Target, the HMA domain-containing protein from Sulfodiicoccus acidiphilus: MSEFRAELTVTDVTCDRCARRVEEALKSLEGVREVKVELLPSGRALVSLSLTRELGEDLIREALRNASAGTRHNYTILHYTVVG

Starting nanobody, with residues numbered sequentially along the chain: QVQLVESGGGSVQAGGSLRLSCAASGSIALLPIVAWFRQAPGKGREGVAVIDVRERYADAVKGRFTISQDNAKNTLYLQMNSLKPEDTAMYYCAAADKFGRFTFGTLGSIMDYWGQGTQVTVSS

Predicted starting complex, target first:
């Protein structure tokens, strides 16, 4: 059984509430098994994904955009990498 | 294209503090790597502090300098505490628009944008 892991650096994720919005938005995507969000001091977050299939960066970007809609934030991917 | 403009330099007595600011013409939040460098007279330019995934510092400034960014103000900062005469240098803001691996020794080679610098002078 294939498992994929991905790692993102996301900007404008500044507090626990932002982290939960990101987690919830990404967990709702088909193929996402687990989401871990680590807040970093400079308004960035390191997001680790366990996936049942590869996800396109565009799908993730749209989910983050929707999660930040109506807030003062704009959750934006700085870097996306599939890790082994 | 991003333009970077430093400010906040000046003269201070040893033991004092200064905060440098770097205003960006584009969105600083979208720059994967942002950094401060310094160059003392007659010496090469050296990396001082960087944000890529995390903040990292040159050994000479650990515990005394803090890099941060305020995305709402589109500004990168360097808080410098416990200043020493050897901190005297021209300080530069820099950024890269793509992620990459580096050491402090190679950090300068991956920067895409540079400010013109702001002078910091620390007198004993």
């Amino acid at each position: 059984m294939s498992e994929f892991r991905a790692e993102l650096t996301v900007t404008d994720v500044t507090c626990d509430r932002c982290a939960r919005r990101v987690e919830e938005a990404l967990k709702s995507l088909e193929g996402v098994r687990e989401v871990k969000v680590e807040l970093l001091p400079s308004g960035r977050a390191l997001v680790s994904l366990s996936l049942t299939r590869e996800l396109g960066e565009d799908l993730i970007r749209e989910a983050l955009r929707n999660a930040s809609a109506g807030t003062r934030h704009n959750y934006t991917i700085l870097h996306y990498t599939v890790v082994g | 294209q991003v333009q970077l403009v430093e400010s906040g330099g000046g003269s201070v007595q040893a033991g004092g503090s200064l905060r440098l600011s770097c205003a960006a013409s584009g969105s600083i939040a979208l720059l994967p790597i942002v950094a401060w460098f310094r160059q003392a007279p007659g010496k090469g330019r050296e990396g001082v502090a960087v944000i890529d995934v995390r903040e990292r510092y040159a050994d000479a400034v650990k515990g005394r300098f803090t890099i941060s960014q305020d995305n709402a103000k589109n500004t990168l900062y360097l808080q410098m505490n416990s200043l020493k005469p050897e901190d005297t240098a021209m300080y530069y803001c820099a950024a890269a628009d793509k992620f990459g691996r580096f050491t402090f020794g190679t950090l300068g080679s991956i920067m895409d944008y540079w400010g013109q610098g702001t002078q910091v002078t620390v007198s004993s």

All structures and binding effects here come from a computer model's assessment of the interface, not from measurement.

## Design 1

What happens when L31I moves the branch point of a side chain in the nanobody's CDR1?

Prediction: The design ranks worse than the starting nanobody, which remains the reference. The model cannot place either one reliably on the target, so contacts offer no explanation.

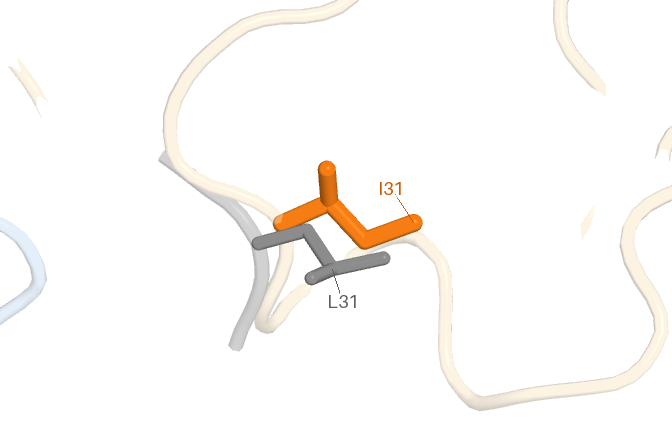
L31I has no target residue near enough to draw; close-ups show old side chains in gray, new ones in orange and target residues in blue. Here and below, any dashes link polar atoms that lie close in one sampled model; the description keeps to bonds found in a majority of the models.

## Design 2

How does CDR1 respond to A29F and P32T together?

Prediction: Binding is predicted to be weaker. The pair adds an aromatic ring and removes a proline's backbone constraint, but the pose stays uncertain and neither mutation can be singled out.

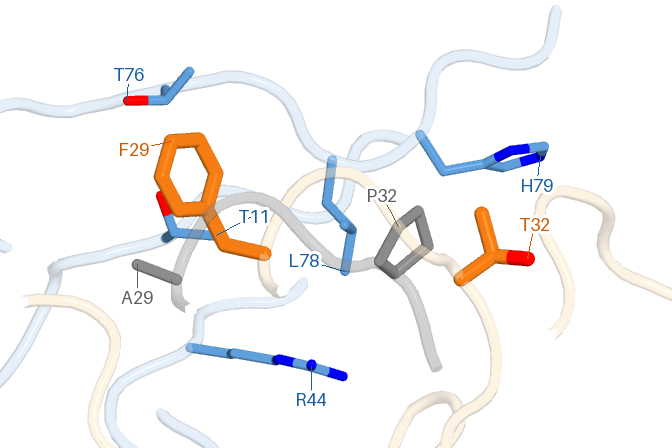
A29F and P32T with target T11, R44, T76, L78 and H79.

## Design 3

What comes of I51M and D52W in CDR2?

Prediction: This pair ranks lower than the reference. A flexible methionine replaces a branched residue and a large ring replaces an acid, with no dependable pose before or after to show why that hurts.

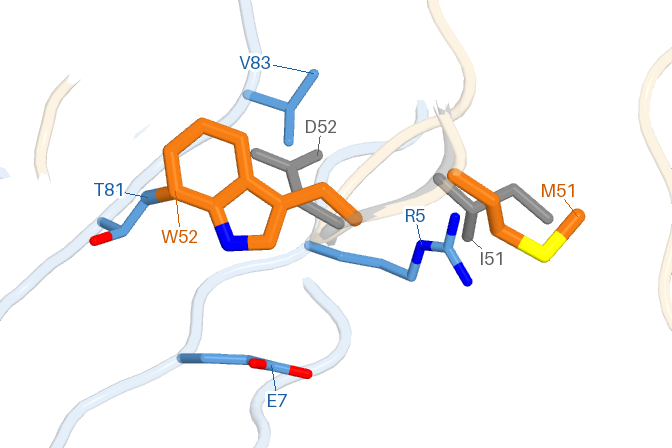
I51M and D52W with target R5, E7, T81 and V83, the old binder overlaid on the new pose.

## Design 4

Does F99N, an amide in place of a CDR3 ring, make a difference?

Prediction: The ranking is essentially unchanged, and the reference stays. With either side chain, the nanobody's position on the target is unresolved.

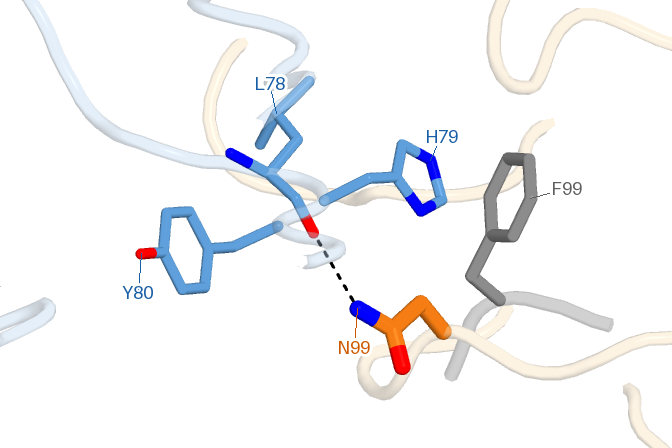
F99N with target L78, H79 and Y80.

## Design 5

How does A29T fare in CDR1?

Prediction: By the model, the nanobody is less likely to bind. Threonine adds a hydroxyl and a branch near the backbone, but there are still no trustworthy contacts to interpret.

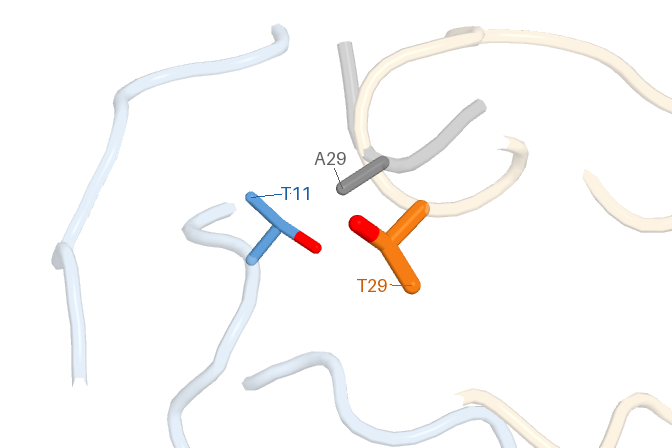
A29T with target T11.

## Design 6

What is the effect of R54P in CDR2?

Prediction: It ranks worse. Proline removes a positive charge and restricts the loop. Either could matter, and the uncertain poses cannot tell them apart.

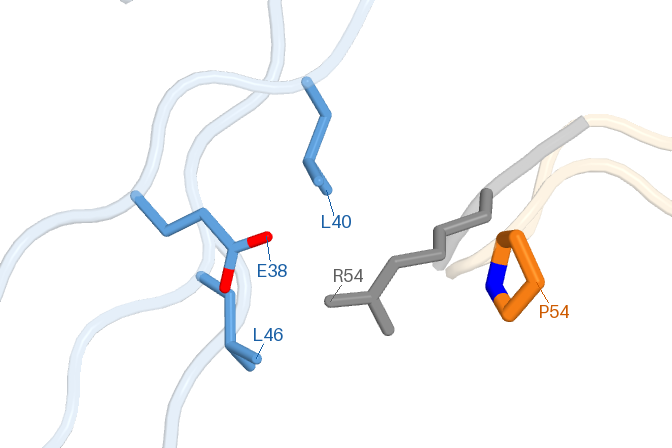
R54P with target E38, L40 and L46.

## Design 7

What follows when CDR1 receives A29Q and L30F?

Prediction: The design ranks better and becomes the reference, carrying both mutations forward. A credible pose appears for the first time. Q29 forms a backbone hydrogen bond with target T11, while F30 rests against target T11 and T76, both on strands. Threonine's methyl group offers a nonpolar surface that can suit a ring, though this comparison cannot divide the credit between the mutations.

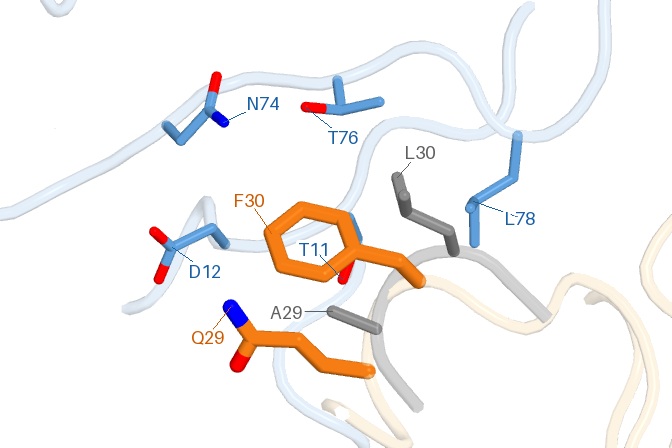
A29Q and L30F with target T11, D12, N74, T76 and L78.

## Design 8

How does R54N, a shorter, neutral side chain in CDR2, compare with the new reference?

Prediction: Predicted binding is much weaker. In the reference, R54 forms a salt bridge with E38 on a target strand. Asparagine has neither the charge nor the reach for this, and the pose becomes unreliable. Together with the setback from R54P, this suggests that the charge pair helps anchor the nanobody.

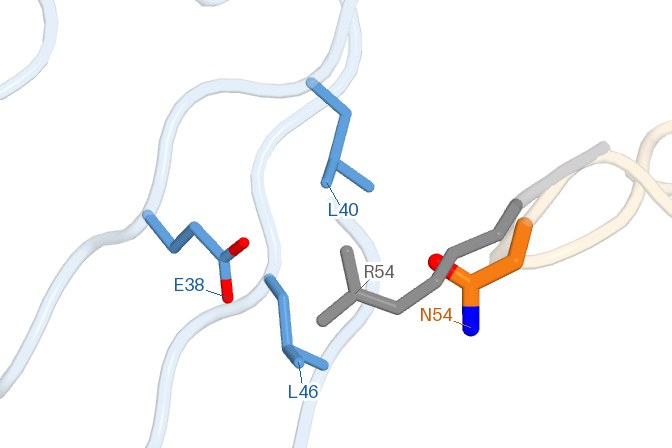
R54N with target E38, L40 and L46, the variant overlaid on the earlier design's pose.

## Design 9

What does G100R do in CDR3?

Prediction: It ranks higher, so R100 joins the reference. Neither glycine nor arginine makes a lasting contact with the target here. Replacing a flexible glycine might limit the loop's motion, but the contacts leave the gain unexplained.

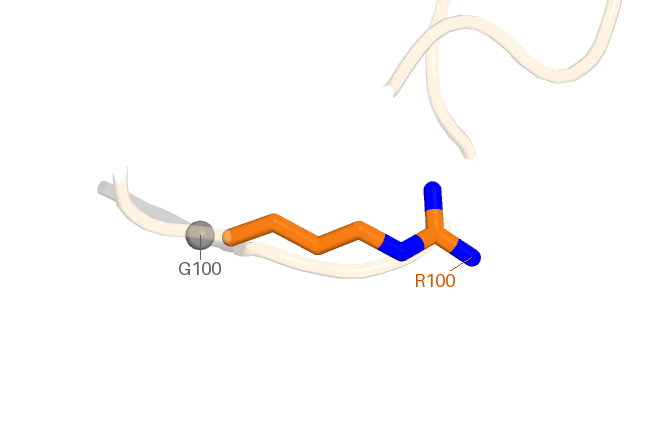
G100R, with no target residue close enough to be shown.

## Design 10

What if F30L restores the original leucine in CDR1?

Prediction: The design ranks about level with the reference, which keeps F30. The ring lies against target T11 and T76, whereas leucine retains only the T76 contact. Either hydrophobic residue appears adequate. This hints that A29Q mattered more in design 7, although R100 is now present too.

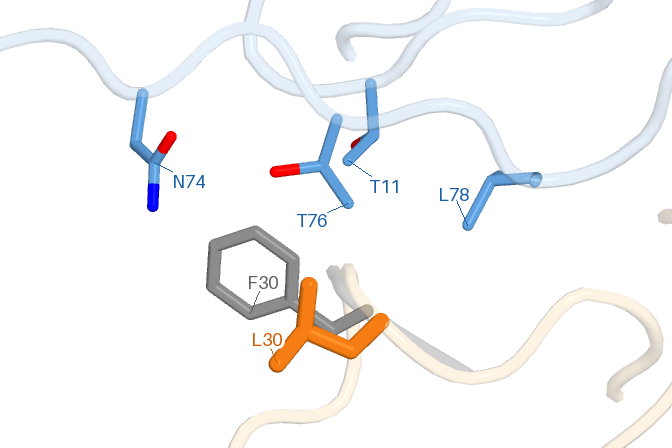
F30L with target T11, N74, T76 and L78.

## Design 11

How does the model respond to I51F in CDR2?

Prediction: The nanobody is far less likely to bind, by the model. I51 only grazes target S42 and R44, yet with phenylalanine there is no longer a reliable pose. The ring may disturb the shape of CDR2, which would cost more than those light contacts suggest.

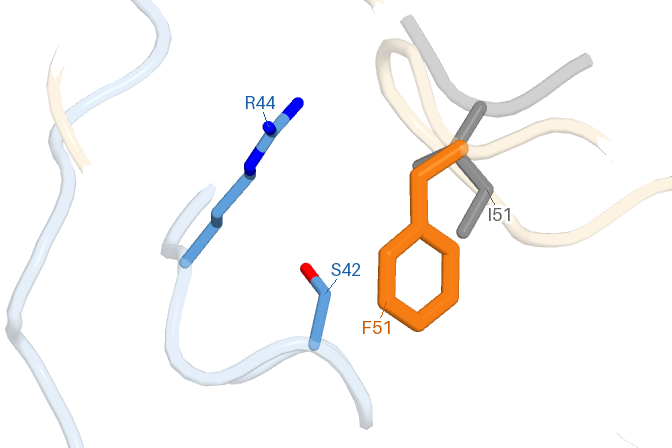
I51F with target S42 and R44.

## Design 12

What results from Q29H in CDR1 combined with V53Q in CDR2?

Prediction: The combination ranks far lower. In the reference, Q29 has its backbone hydrogen bond to target T11, and V53 brushes target T9, L40, R44 and L46. The variant cannot be placed with confidence. A longer, polar glutamine may sit poorly beside those leucines, but histidine could equally be responsible.

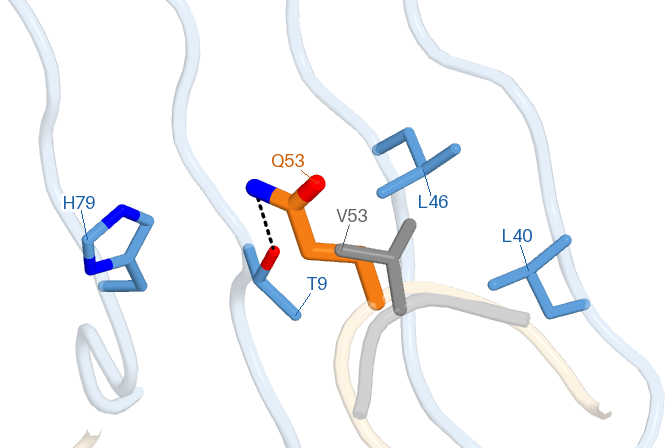
V53Q with target T9, L40, L46 and H79.

## Design 13

What happens when F99S replaces the CDR3 ring with a small hydroxyl side chain?

Prediction: Predicted binding is much stronger, and this design becomes the reference. F99 lay against H79 on a target strand. S99 keeps that contact and adds a hydrogen bond to the histidine, whose ring can donate or accept one. CDR1 gains contacts too: F30 meets target N74, P32 forms a backbone hydrogen bond with H79, and I33 settles against H79.

The small side chain plausibly lets both loops close around the histidine. Polarity alone may not suffice, since F99N changed little, though that was in a nanobody without a settled pose.

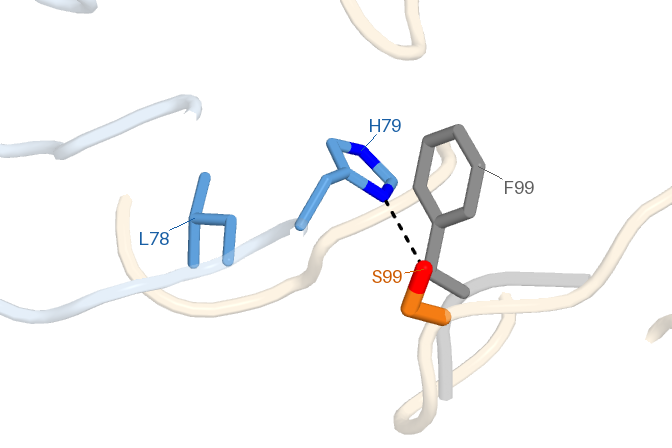
F99S with target L78 and H79.

## Design 14

How does E55V, a nonpolar residue in place of a CDR2 acid, fare?

Prediction: It ranks far worse. E55 lightly touches P41 in a target loop, while valine has no consistent partner on the target. Elsewhere, the nanobody's V53 presses against target H79 and its I33 loses that contact. The loops may have shifted unfavorably, but these small changes do not fully explain so large a drop.

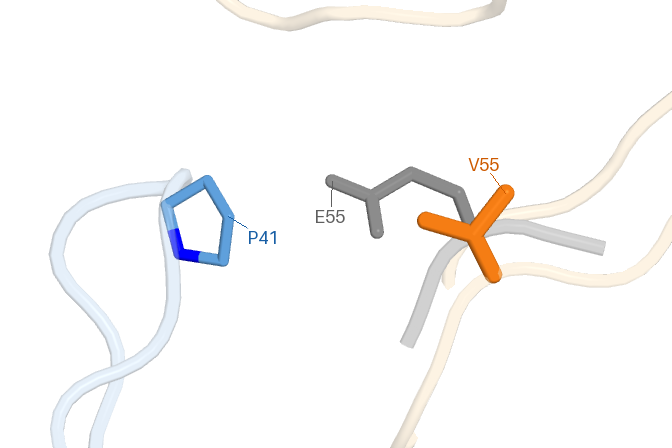
E55V with target P41.

## Design 15

What do the neighboring CDR2 mutations V53I and R54M do?

Prediction: The model expects much weaker binding. V53 had skimmed target T9, L40, R44, L46 and H79, and R54 had paired with target E38. Now the pose is in doubt. Methionine is long but uncharged, so losing the salt bridge is a likely cause, consistent with R54N. The extra bulk of isoleucine may also contribute.

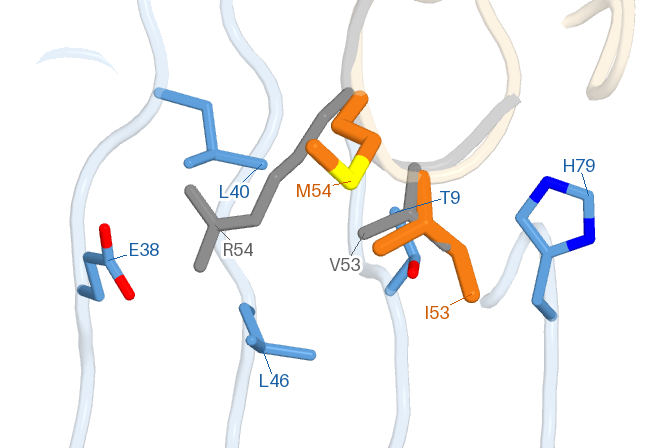
V53I and R54M with target T9, E38, L40, L46 and H79, the variant overlaid on the earlier design's pose.

## Design 16

Does I51L, a swap between isomers in CDR2, matter?

Prediction: The design ranks lower. Where isoleucine only brushes target S42 and R44, leucine sits firmly against R44, and the nanobody's V53 also leans onto target H79. Closer contact is therefore no guarantee of a better rank. Given I51F as well, isoleucine's branching near the backbone may best support the loop's shape.

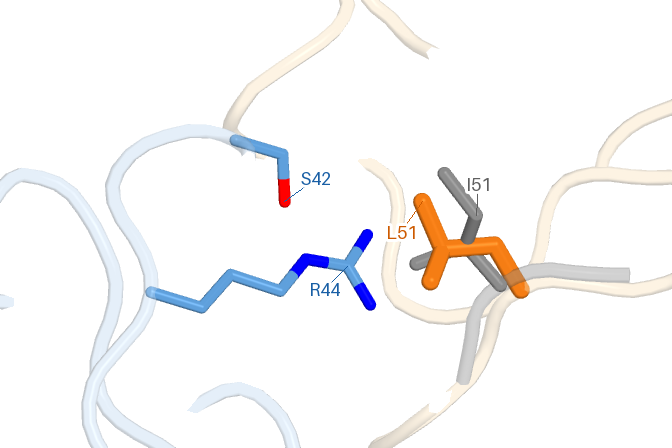
I51L with target S42 and R44.

## Design 17

What is the outcome of D52S in CDR2 with S99I in CDR3?

Prediction: Far worse is how this pair ranks. The reference has backbone hydrogen bonds between D52 and target R44 and H79, while S99 both touches and hydrogen-bonds to H79. The variant has no dependable pose. Isoleucine lacks serine's hydroxyl, and removing the acid could unsettle CDR2, but the two effects cannot be separated.

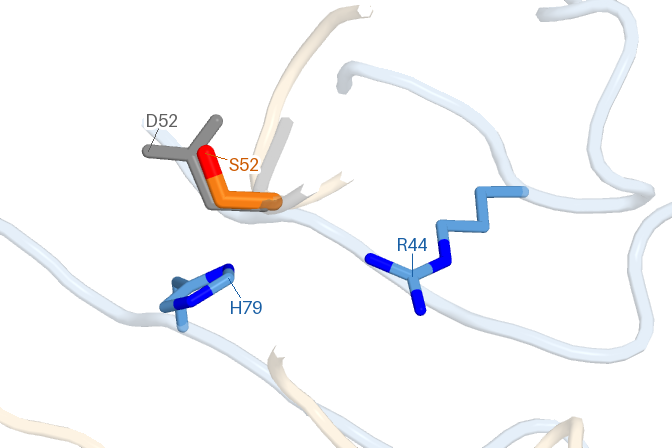
D52S with target R44 and H79.

## Design 18

How does S99R, a long, positive side chain in CDR3, compare?

Prediction: By the model, it is much less likely to bind. Arginine forms a salt bridge with target E57, hydrogen-bonds to the backbone of target I77 and L78, and lies against L78. However, serine's contacts with target H79 are gone, as is the contact between the nanobody's I33 and H79. The new interactions apparently cannot make up for the lost fit around the histidine.

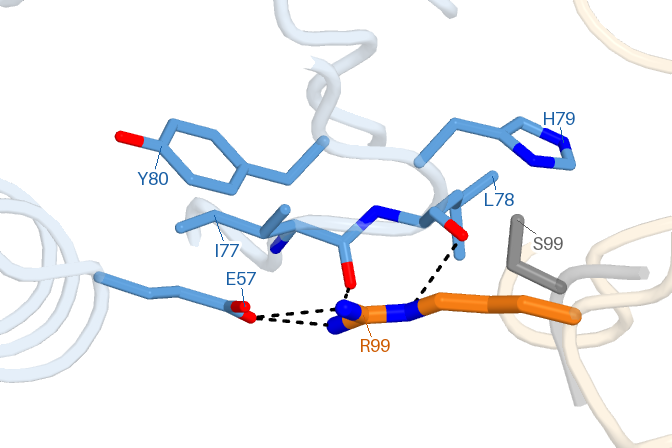
S99R with target E57, I77, L78, H79 and Y80.

## The overall best design

Design 13 ranks highest, far above the starting nanobody, and the model is confident in its interface. It carries A29Q, L30F, F99S and G100R.

Its sequence: QVQLVESGGGSVQAGGSLRLSCAASGSIQFLPIVAWFRQAPGKGREGVAVIDVRERYADAVKGRFTISQDNAKNTLYLQMNSLKPEDTAMYYCAAADKSRRFTFGTLGSIMDYWGQGTQVTVSS

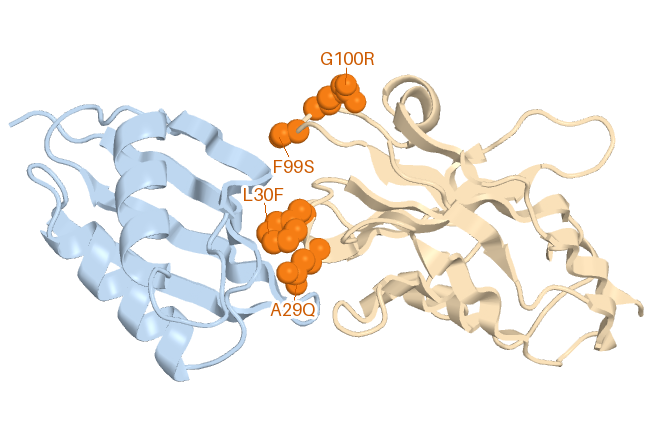
The final complex, with the target in pale blue, the binder in pale orange and side chains that differ from the start as orange spheres.

## What this target wants

The predictions favor a nanobody that surrounds target H79 with all three CDRs. S99 hydrogen-bonds to it, I33 rests against it, and P32 and D52 form backbone hydrogen bonds with both H79 and target R44. Position 99 does best with small, polar serine, ahead of phenylalanine and arginine. Keeping P32 and D52 is prudent, although neither was changed alone.

In CDR1, the model favors glutamine at 29, though a backbone bond to target T11 does not explain that preference. Position 30 accepts phenylalanine or leucine against target T76. L31 adds a backbone hydrogen bond to target R44, and P32 lies against target L78. The framework also contacts target S42, through packing by Q69 and a hydrogen bond from N71 to its backbone, but these positions were not varied.

In CDR2, the predictions favor a long, positive arginine at 54 opposite target E38, with I51 and E55 retained despite their faint contacts. R100 in CDR3 is also preferred, without a steady target partner. The changes to avoid are those that remove the charge at 54, reshape the side chain at 51, put valine at 55, or trade the close fit around H79 for contacts elsewhere.